Remodelling a binder against the acidic pocket of a bacterial nucleotidyltransferase domain

The residue to look at first in this site is an aspartate on a strand of the target, one of three that sit close together and give the pocket a strong negative charge. The target is a nucleotidyltransferase domain-containing protein from Bacillota, and acidic residues of this kind typically hold catalytic metal ions in the family. Every structure and outcome below was computed; the changes in binding are predictions, and none has been measured.

Target sequence: MANAREIERLPFHDQLTAYIQSIDDAYPLELAYLFGSYAKGTGHRESDIDVALLFKQTYTQAEELLLLGRLMDEGAKRLDRKVDIVFLHRASPLLRYEVVRHGIVLKDSPQRASFESLAIREYFDFRYYAEIYNQAVLQRIAGGAGFER

Starting binder, 94 residues: SKREEIERRLEKLASLIREMPGMEVSIIRFPARSPSEPAFGILVVNKPTGGYAYRRVYLDESPEEIFRKIKRALYLQLALSPEILRILYDAVMS

Modelled complex:
Amino acid sequence: MANAREIERLPFHDQLTAYIQSIDDAYPLELAYLFGSYAKGTGHRESDIDVALLFKQTYTQAEELLLLGRLMDEGAKRLDRKVDIVFLHRASPLLRYEVVRHGIVLKDSPQRASFESLAIREYFDFRYYAEIYNQAVLQRIAGGAGFER
Amino acid sequence: SKREEIERRLEKLASLIREMPGMEVSIIRFPARSPSEPAFGILVVNKPTGGYAYRRVYLDESPEEIFRKIKRALYLQLALSPEILRILYDAVMS
Repeated sequence: MANAREIERLPFHDQLTAYIQSIDDAYPLELAYLFGSYAKGTGHRESDIDVALLFKQTYTQAEELLLLGRLMDEGAKRLDRKVDIVFLHRASPLLRYEVVRHGIVLKDSPQRASFESLAIREYFDFRYYAEIYNQAVLQRIAGGAGFER
Repeated sequence: SKREEIERRLEKLASLIREMPGMEVSIIRFPARSPSEPAFGILVVNKPTGGYAYRRVYLDESPEEIFRKIKRALYLQLALSPEILRILYDAVMS
């Protein structure tokens, strides 16, 4: 589990904290995580800042897409780096698992343990079928027969 | 132009993603009036689950950076094998 000490190593720590707070004030958050290269300690000056959000409220897809654009714009301004936003309820089991395993908590909640437990369970179920899906993809993007000689 | 080249790479990649079961892709075009503004938005949708991933592409990004962004968008929705990722990589780089 990532902790506050790991966040303090980031050059944008204060700005990230303020950014998450500004989102929470307007669009109440259940959870927020930093994930990706900065959360794993492999980030560099040109790396994107990856933020995963779980809201307390539901929004339409149209509202979410407008919000994504706004959040990416505001994030880039505040953090002086490109920001990518993921809404956790829209993410695959693979992403949710990676976020909970490798991410740094930016906003906590009494619901975090339940959320993380479910994410882990869903990932292991999802992984079970991934090979079948990949074979179907290979057949389709290879034209059915041409790529696998 | 650089914009046209990036668009060509994105369209090639989108056509491959559209072949994946249940996947849709939209390319959204932006004016990119300043270096801090995106040139494109890529929306990848997993229709059976209702999931999606959205990534922005900027004019200063290399083909390698574009591939990494799209790979991550797909990773948000799928667990793709190295063979599939290599096909996508080759499409971006060609």

That first aspartate is D50, and its neighbours are D48 and D84. Around them the target offers two greasier surfaces: one with L65, L68 and M72, the other running from Y133 through V137 and L138 to I141. In the starting model, the binder's third strand met the acidic pocket and the first greasy surface, with R55 on D84, R56 on D73, and Y52 and Y54 over the leucines. Its second helix placed R72 by D50 and Y75 by L94 and E98. Its third helix laid I84 and I87 along the other greasy surface.

1. The first variant was Y75A, on the binder's second helix. Y75 had packed against target L94 and E98 and hydrogen-bonded to E98. It was through Y75A that the binder was modified, and its predicted affinity for the target held steady, so the baseline stayed as it was. A75 only grazed L94, and the nearby Q77 lost its hydrogen bond to the backbone of target R90. Alanine is too small to replace the tyrosine's contacts, which suggests that they had contributed little.

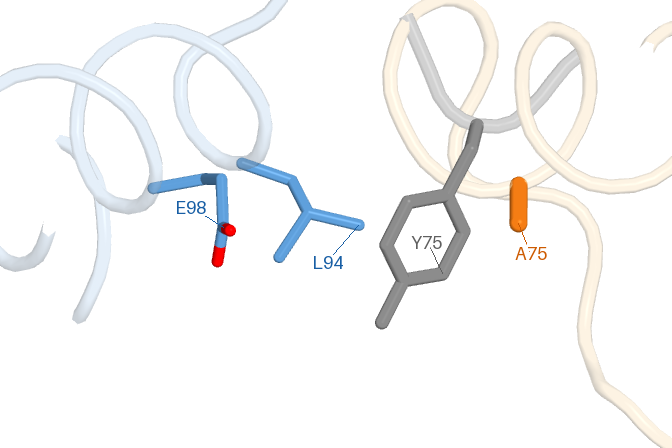
Close-up of Y75A with target residues L94 and E98; the old side chain is gray, the new one orange and the target's residues blue. Throughout, dashed lines are the polar contacts of just the one model drawn; the text goes by what most predictions agree on, which may be fewer bonds.

2. Next came R72H, on the same helix, where R72 had formed a salt bridge with target D50. Carrying R72H, the binder was predicted to attach to the target with equal firmness, and the baseline was kept. H72 made no lasting contact with the target. Histidine is shorter than arginine and mostly uncharged at neutral pH, so losing the bridge is unsurprising; the bridge itself was probably worth little here.

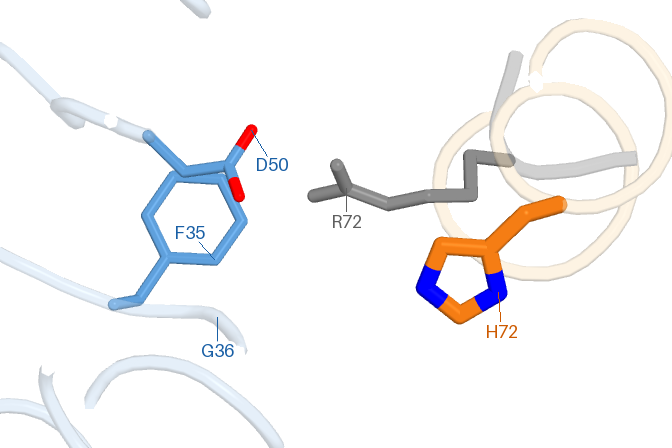
Close-up of R72H with target residues F35, G36 and D50.

3. This variant joined two swaps, L80T/E83Y, in the loop before the third helix and on that helix. L80 had lightly touched target Y133 and N134, while E83 had packed on L138. Introduced into the baseline, L80T/E83Y produced a predicted loss in binding to the target and was dropped. T80 kept only a slight touch on N134, and Y83 stayed on L138. Elsewhere, Y75 lost its hydrogen bond to E98, and the backbone of S81 lost its bond to N134. Threonine is smaller and more polar than leucine, which may suit Y133 less well, but the pair doesn't show which swap did the harm.

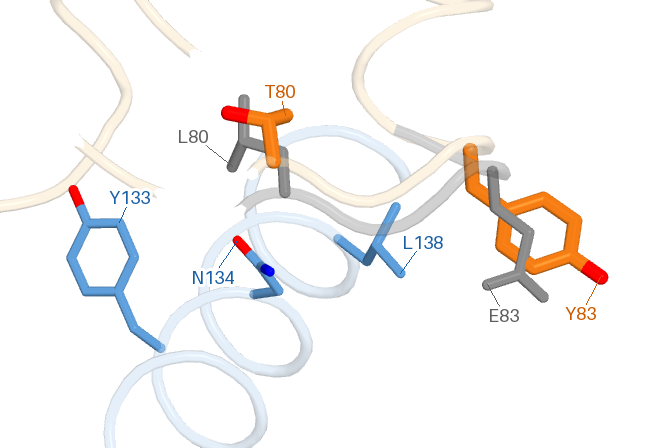
Close-up of L80T/E83Y with target residues Y133, N134 and L138.

4. L43P/Y52L changed two neighbouring strands. L43 had packed on target L65. Y52 had covered Q61, L65 and R90, hydrogen-bonded to E64, and paired backbone to backbone with R90. According to the prediction, the L43P/Y52L variant bound the target no differently from the baseline, which therefore stood. P43 still packed on L65, and L52 kept L65, R90 and the backbone pairing but lost Q61 and E64. Farther off, L16 gained F147 and I84 gained I141, while Y75 lost its bond to E98 and L76 lost its packing on V86 and its backbone pairing with S92. Leucine is hydrophobic, so it could plausibly keep the greasy part of the tyrosine's role against L65.

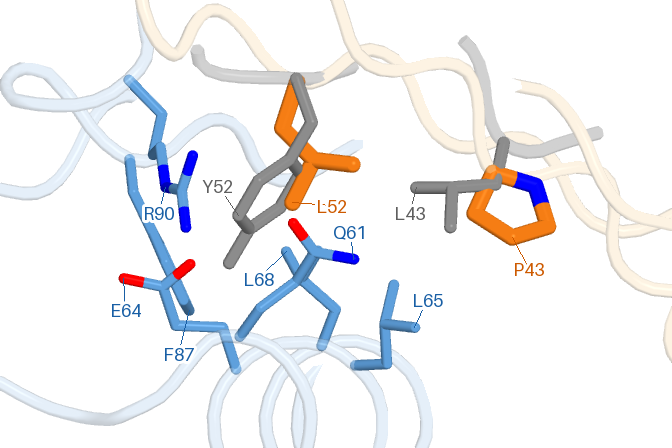
Close-up of L43P/Y52L with target residues Q61, E64, L65, L68, F87 and R90.

5. R55S removed a positive charge from the third strand, where R55 had packed on target D84 and formed a salt bridge with it. Despite R55S, the interaction was predicted to be undisturbed, and the baseline did not change. S55 made no lasting contact, though the binder's R72 now packed on D84. Serine carries no charge to answer an aspartate; R72 may have partly covered for it.

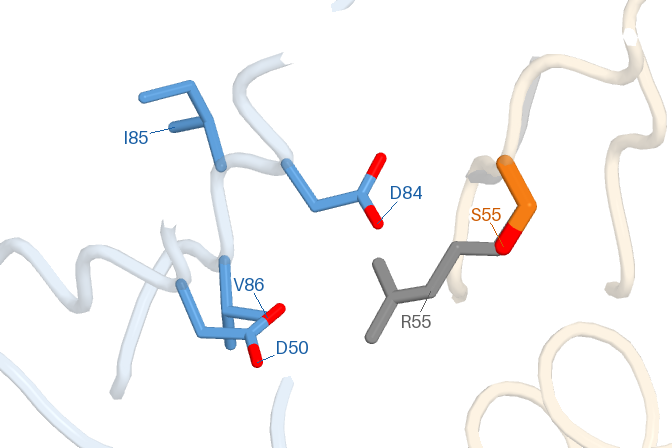
Close-up of R55S with target residues D50, D84, I85 and V86.

6. E19S sat on the first helix, where E19 had packed on target I141. It was through E19S that the binder was modified, and its predicted affinity held steady; the baseline was retained. The contact with I141 disappeared, and the backbone of S19 hydrogen-bonded to R140 instead. A charged glutamate is a poor match for an isoleucine, so there was probably little to lose.

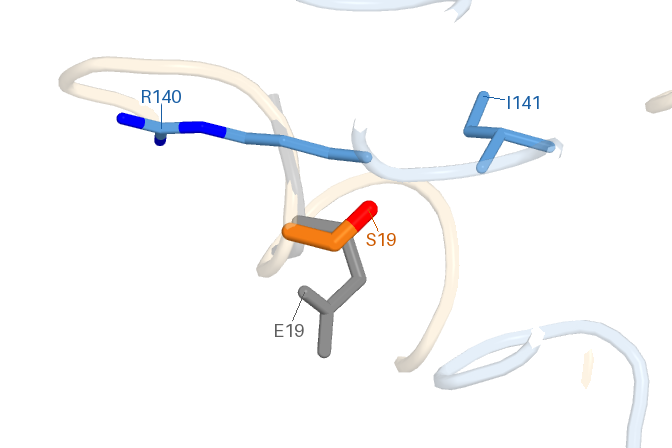
Close-up of E19S with target residues R140 and I141.

7. Y52W returned to the third strand, to the tyrosine that touched target Q61, E64, L65 and R90. Carrying Y52W, the binder was predicted to attach with equal firmness, and the baseline again stood. W52 kept all four of those residues, including the hydrogen bond to E64, and added L68 and F87, but the backbone pairing with R90 was gone. Tryptophan is a larger aromatic, so the wider packing makes sense; the lost pairing may have offset it.

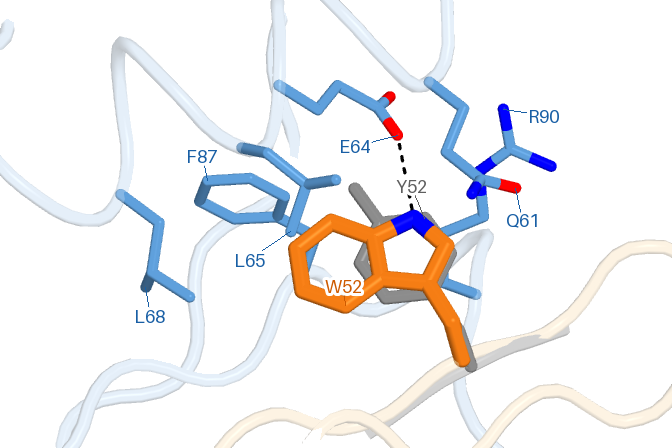
Close-up of Y52W with target residues Q61, E64, L65, L68, F87 and R90.

8. Y75V/Q77N made two changes on the second helix. Y75 had packed on target L94 and E98 with a hydrogen bond to E98, and the side chain of Q77 had bonded to the backbone of R90. Introduced into the baseline, Y75V/Q77N produced a predicted loss in binding, and it was set aside. V75 touched nothing steadily, and N77 only grazed V86, S92 and L95. L16 gained F147, but the backbone bond from G50 to R90, the backbone pairing of L76 with S92 and the packing of A79 on F126 all went. Since Y75A alone had cost nothing, these losses nearby are likelier culprits than the missing tyrosine, though the pair leaves that open.

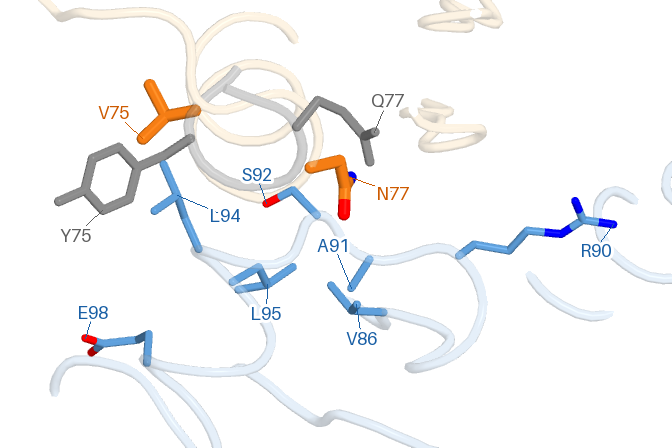
Close-up of Y75V/Q77N with target residues V86, R90, A91, S92, L94, L95 and E98.

9. Y54S/I84V thinned the binder in two distant places. Y54 had packed on target L68 and M72, and I84 on N134, V137 and L138. According to the prediction, the Y54S/I84V variant bound the target no differently from the baseline, which was kept. S54 just brushed L68 and D84, while V84 held V137 and L138. Y75 gained packing on L95 and a backbone hydrogen bond to S92. Valine is smaller than isoleucine but still hydrophobic, which fits its hold on V137 and L138.

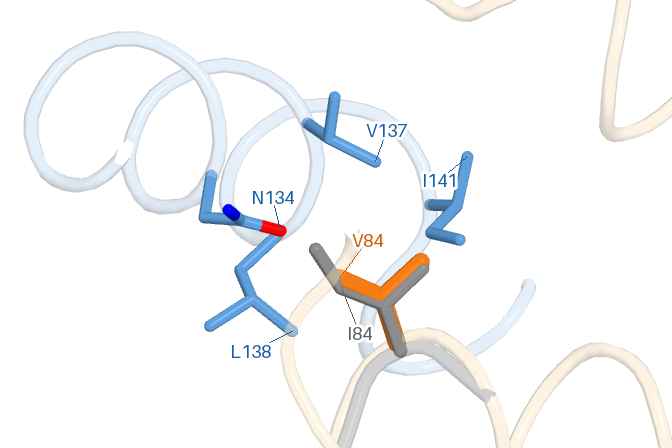
Close-up of I84V, from the Y54S/I84V variant, with target residues N134, V137, L138 and I141.

10. R72K revisited the arginine that bridged to target D50. With R72K in place, the interaction was predicted to be undisturbed, and the baseline remained. K72 formed the same salt bridge. Lysine and arginine are both positively charged, so either can answer D50.

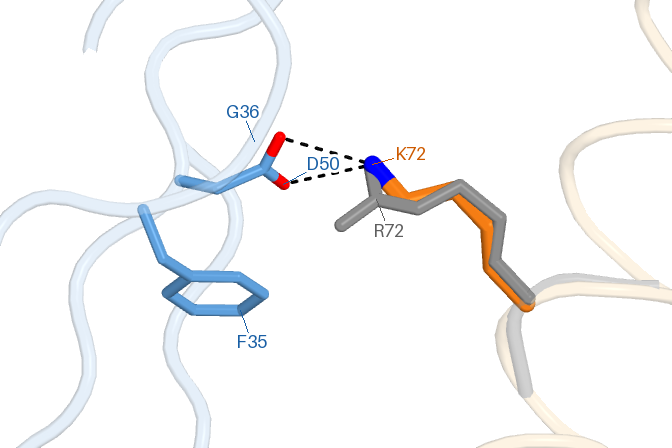
Close-up of R72K with target residues F35, G36 and D50.

11. D60E lay in the loop after the third strand, where D60 had made only a faint contact with target K82. It was through D60E that the binder was modified, and its predicted affinity held steady, leaving the baseline in place. E60 made no lasting contact. The negative charge was unchanged, and the neighbouring E61 had already bridged to K82 in the starting model, so little was at stake.

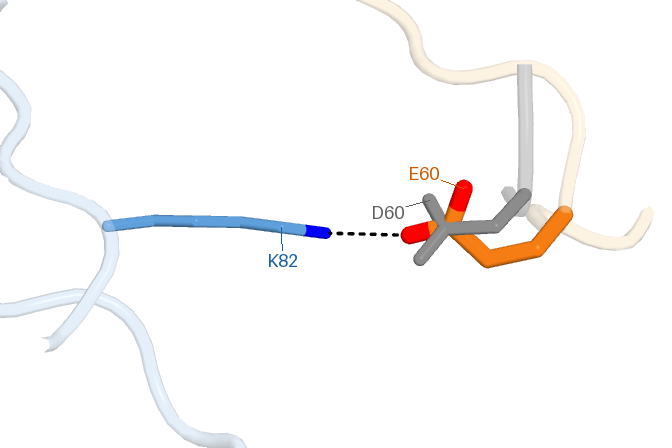
Close-up of D60E with target residue K82.

12. G41A/R55K paired a second-strand residue that touched nothing with the arginine that packed on and bridged to target D84. Carrying G41A/R55K, the binder was predicted to attach to the target more firmly, and this variant became the baseline. A41 still touched nothing, and K55 kept both the packing and the salt bridge. Like charge replaced like, so the contacts don't explain the gain, nor can it be assigned to either swap.

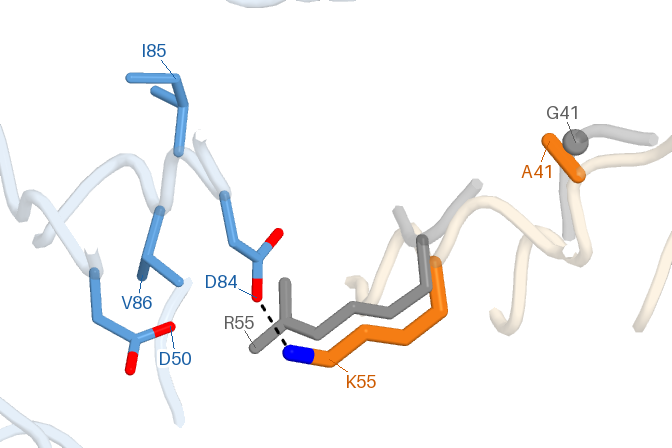
Close-up of G41A/R55K with target residues D50, D84, I85 and V86.

13. On that new baseline came Y54R/I87V. Y54 had packed on target L68 and M72, and I87 on I141, A142 and F147. Introduced together, Y54R/I87V produced a predicted loss in binding to the target, and they were not carried forward. R54 turned to L65, packing there and bonding to its backbone; V87 kept I141 and F147 but lost A142, and E19 lost I141. Y54S had been tolerated alongside I84V, so the likelier problem is a charged side chain among hydrophobic ones, although I87V may have contributed.

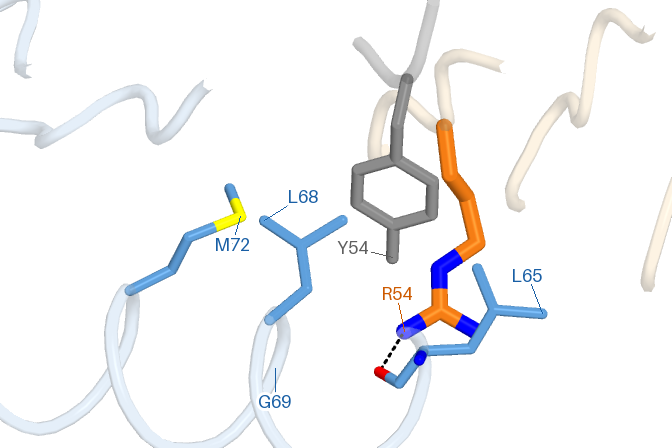
Close-up of Y54R, from the Y54R/I87V variant, with target residues L65, L68, G69 and M72.

14. Q77N was now tried alone. In this baseline, Q77 merely grazed target S92. According to the prediction, the Q77N variant bound the target far better than the baseline, and it took over that role. N77 lightly touched V86, S92 and L95. Elsewhere, K55 added a salt bridge to D48, M23 packed on Y133, and the backbone of G50 bonded to Q61 instead of R90, while L16 and E19 lost I141. The touches at 77 look too slight for so large an effect; the extra pairing of opposite charges at D48 may account for part of it.

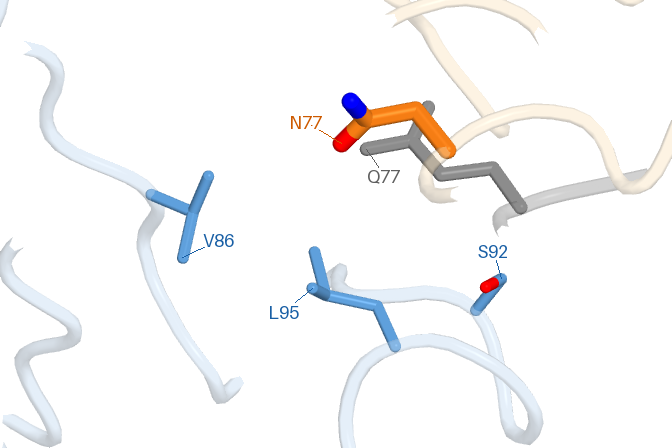
Close-up of Q77N with target residues V86, S92 and L95.

15. G51F put a large side chain on the third strand, where G51 had touched nothing. Due to G51F, the interaction was predicted to be reinforced, and the variant was carried forward. F51 packed on target A91, S92, P93 and F126, at the cost of the backbone bond from G50 to Q61. Glycine has no side chain to offer, whereas phenylalanine brings a hydrophobic, aromatic one, which probably explains the gain.

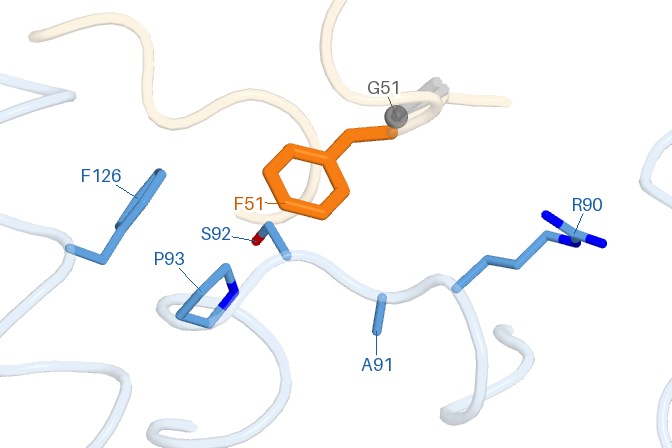
Close-up of G51F with target residues R90, A91, S92, P93 and F126.

The best design overall was this last one, carrying G41A, G51F, R55K and Q77N. It was predicted to bind far better than the starting binder.

Final binder: SKREEIERRLEKLASLIREMPGMEVSIIRFPARSPSEPAFAILVVNKPTGFYAYKRVYLDESPEEIFRKIKRALYLNLALSPEILRILYDAVMS

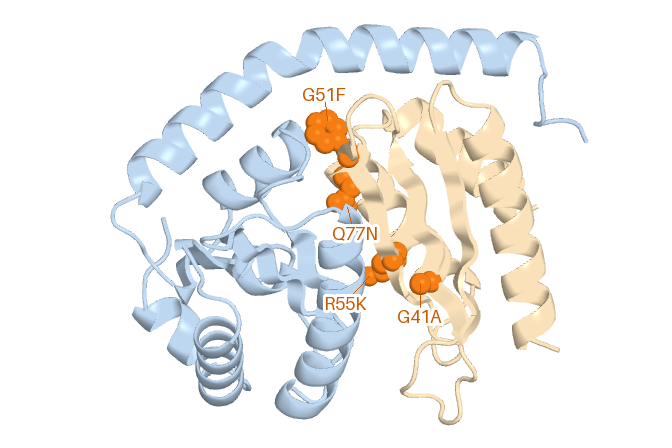
The whole final complex, with the target pale blue, the binder pale orange, and the side chains that differ from the start shown as orange spheres.

What the predictions favor is a binder whose third strand does most of the work. Position 51 wants a large aromatic to cover A91, P93 and F126. Position 55 faces the aspartates and is best given lysine, which reached both D48 and D84 in the final model; still, serine was tolerated there, and lysine's benefit was never separated from that of G41A. Position 52 needs a hydrophobic side chain over L65, and tyrosine, tryptophan and, alongside L43P, leucine all served. Position 54 is safest as tyrosine: serine passed in a pair, but arginine came with a loss. R56, bridging to D73, was never tested and is sensibly left alone.

On the second helix, asparagine at 77 is favored, but not together with valine at 75. A positive charge at 72 can bridge to D50, yet histidine did no worse. Along the third helix, position 84 should stay hydrophobic to meet V137 and L138, and 87 is best left as isoleucine against I141. The things to avoid are a charge set among L65, L68 and M72, and the combination of threonine at 80 with tyrosine at 83 near Y133 and L138.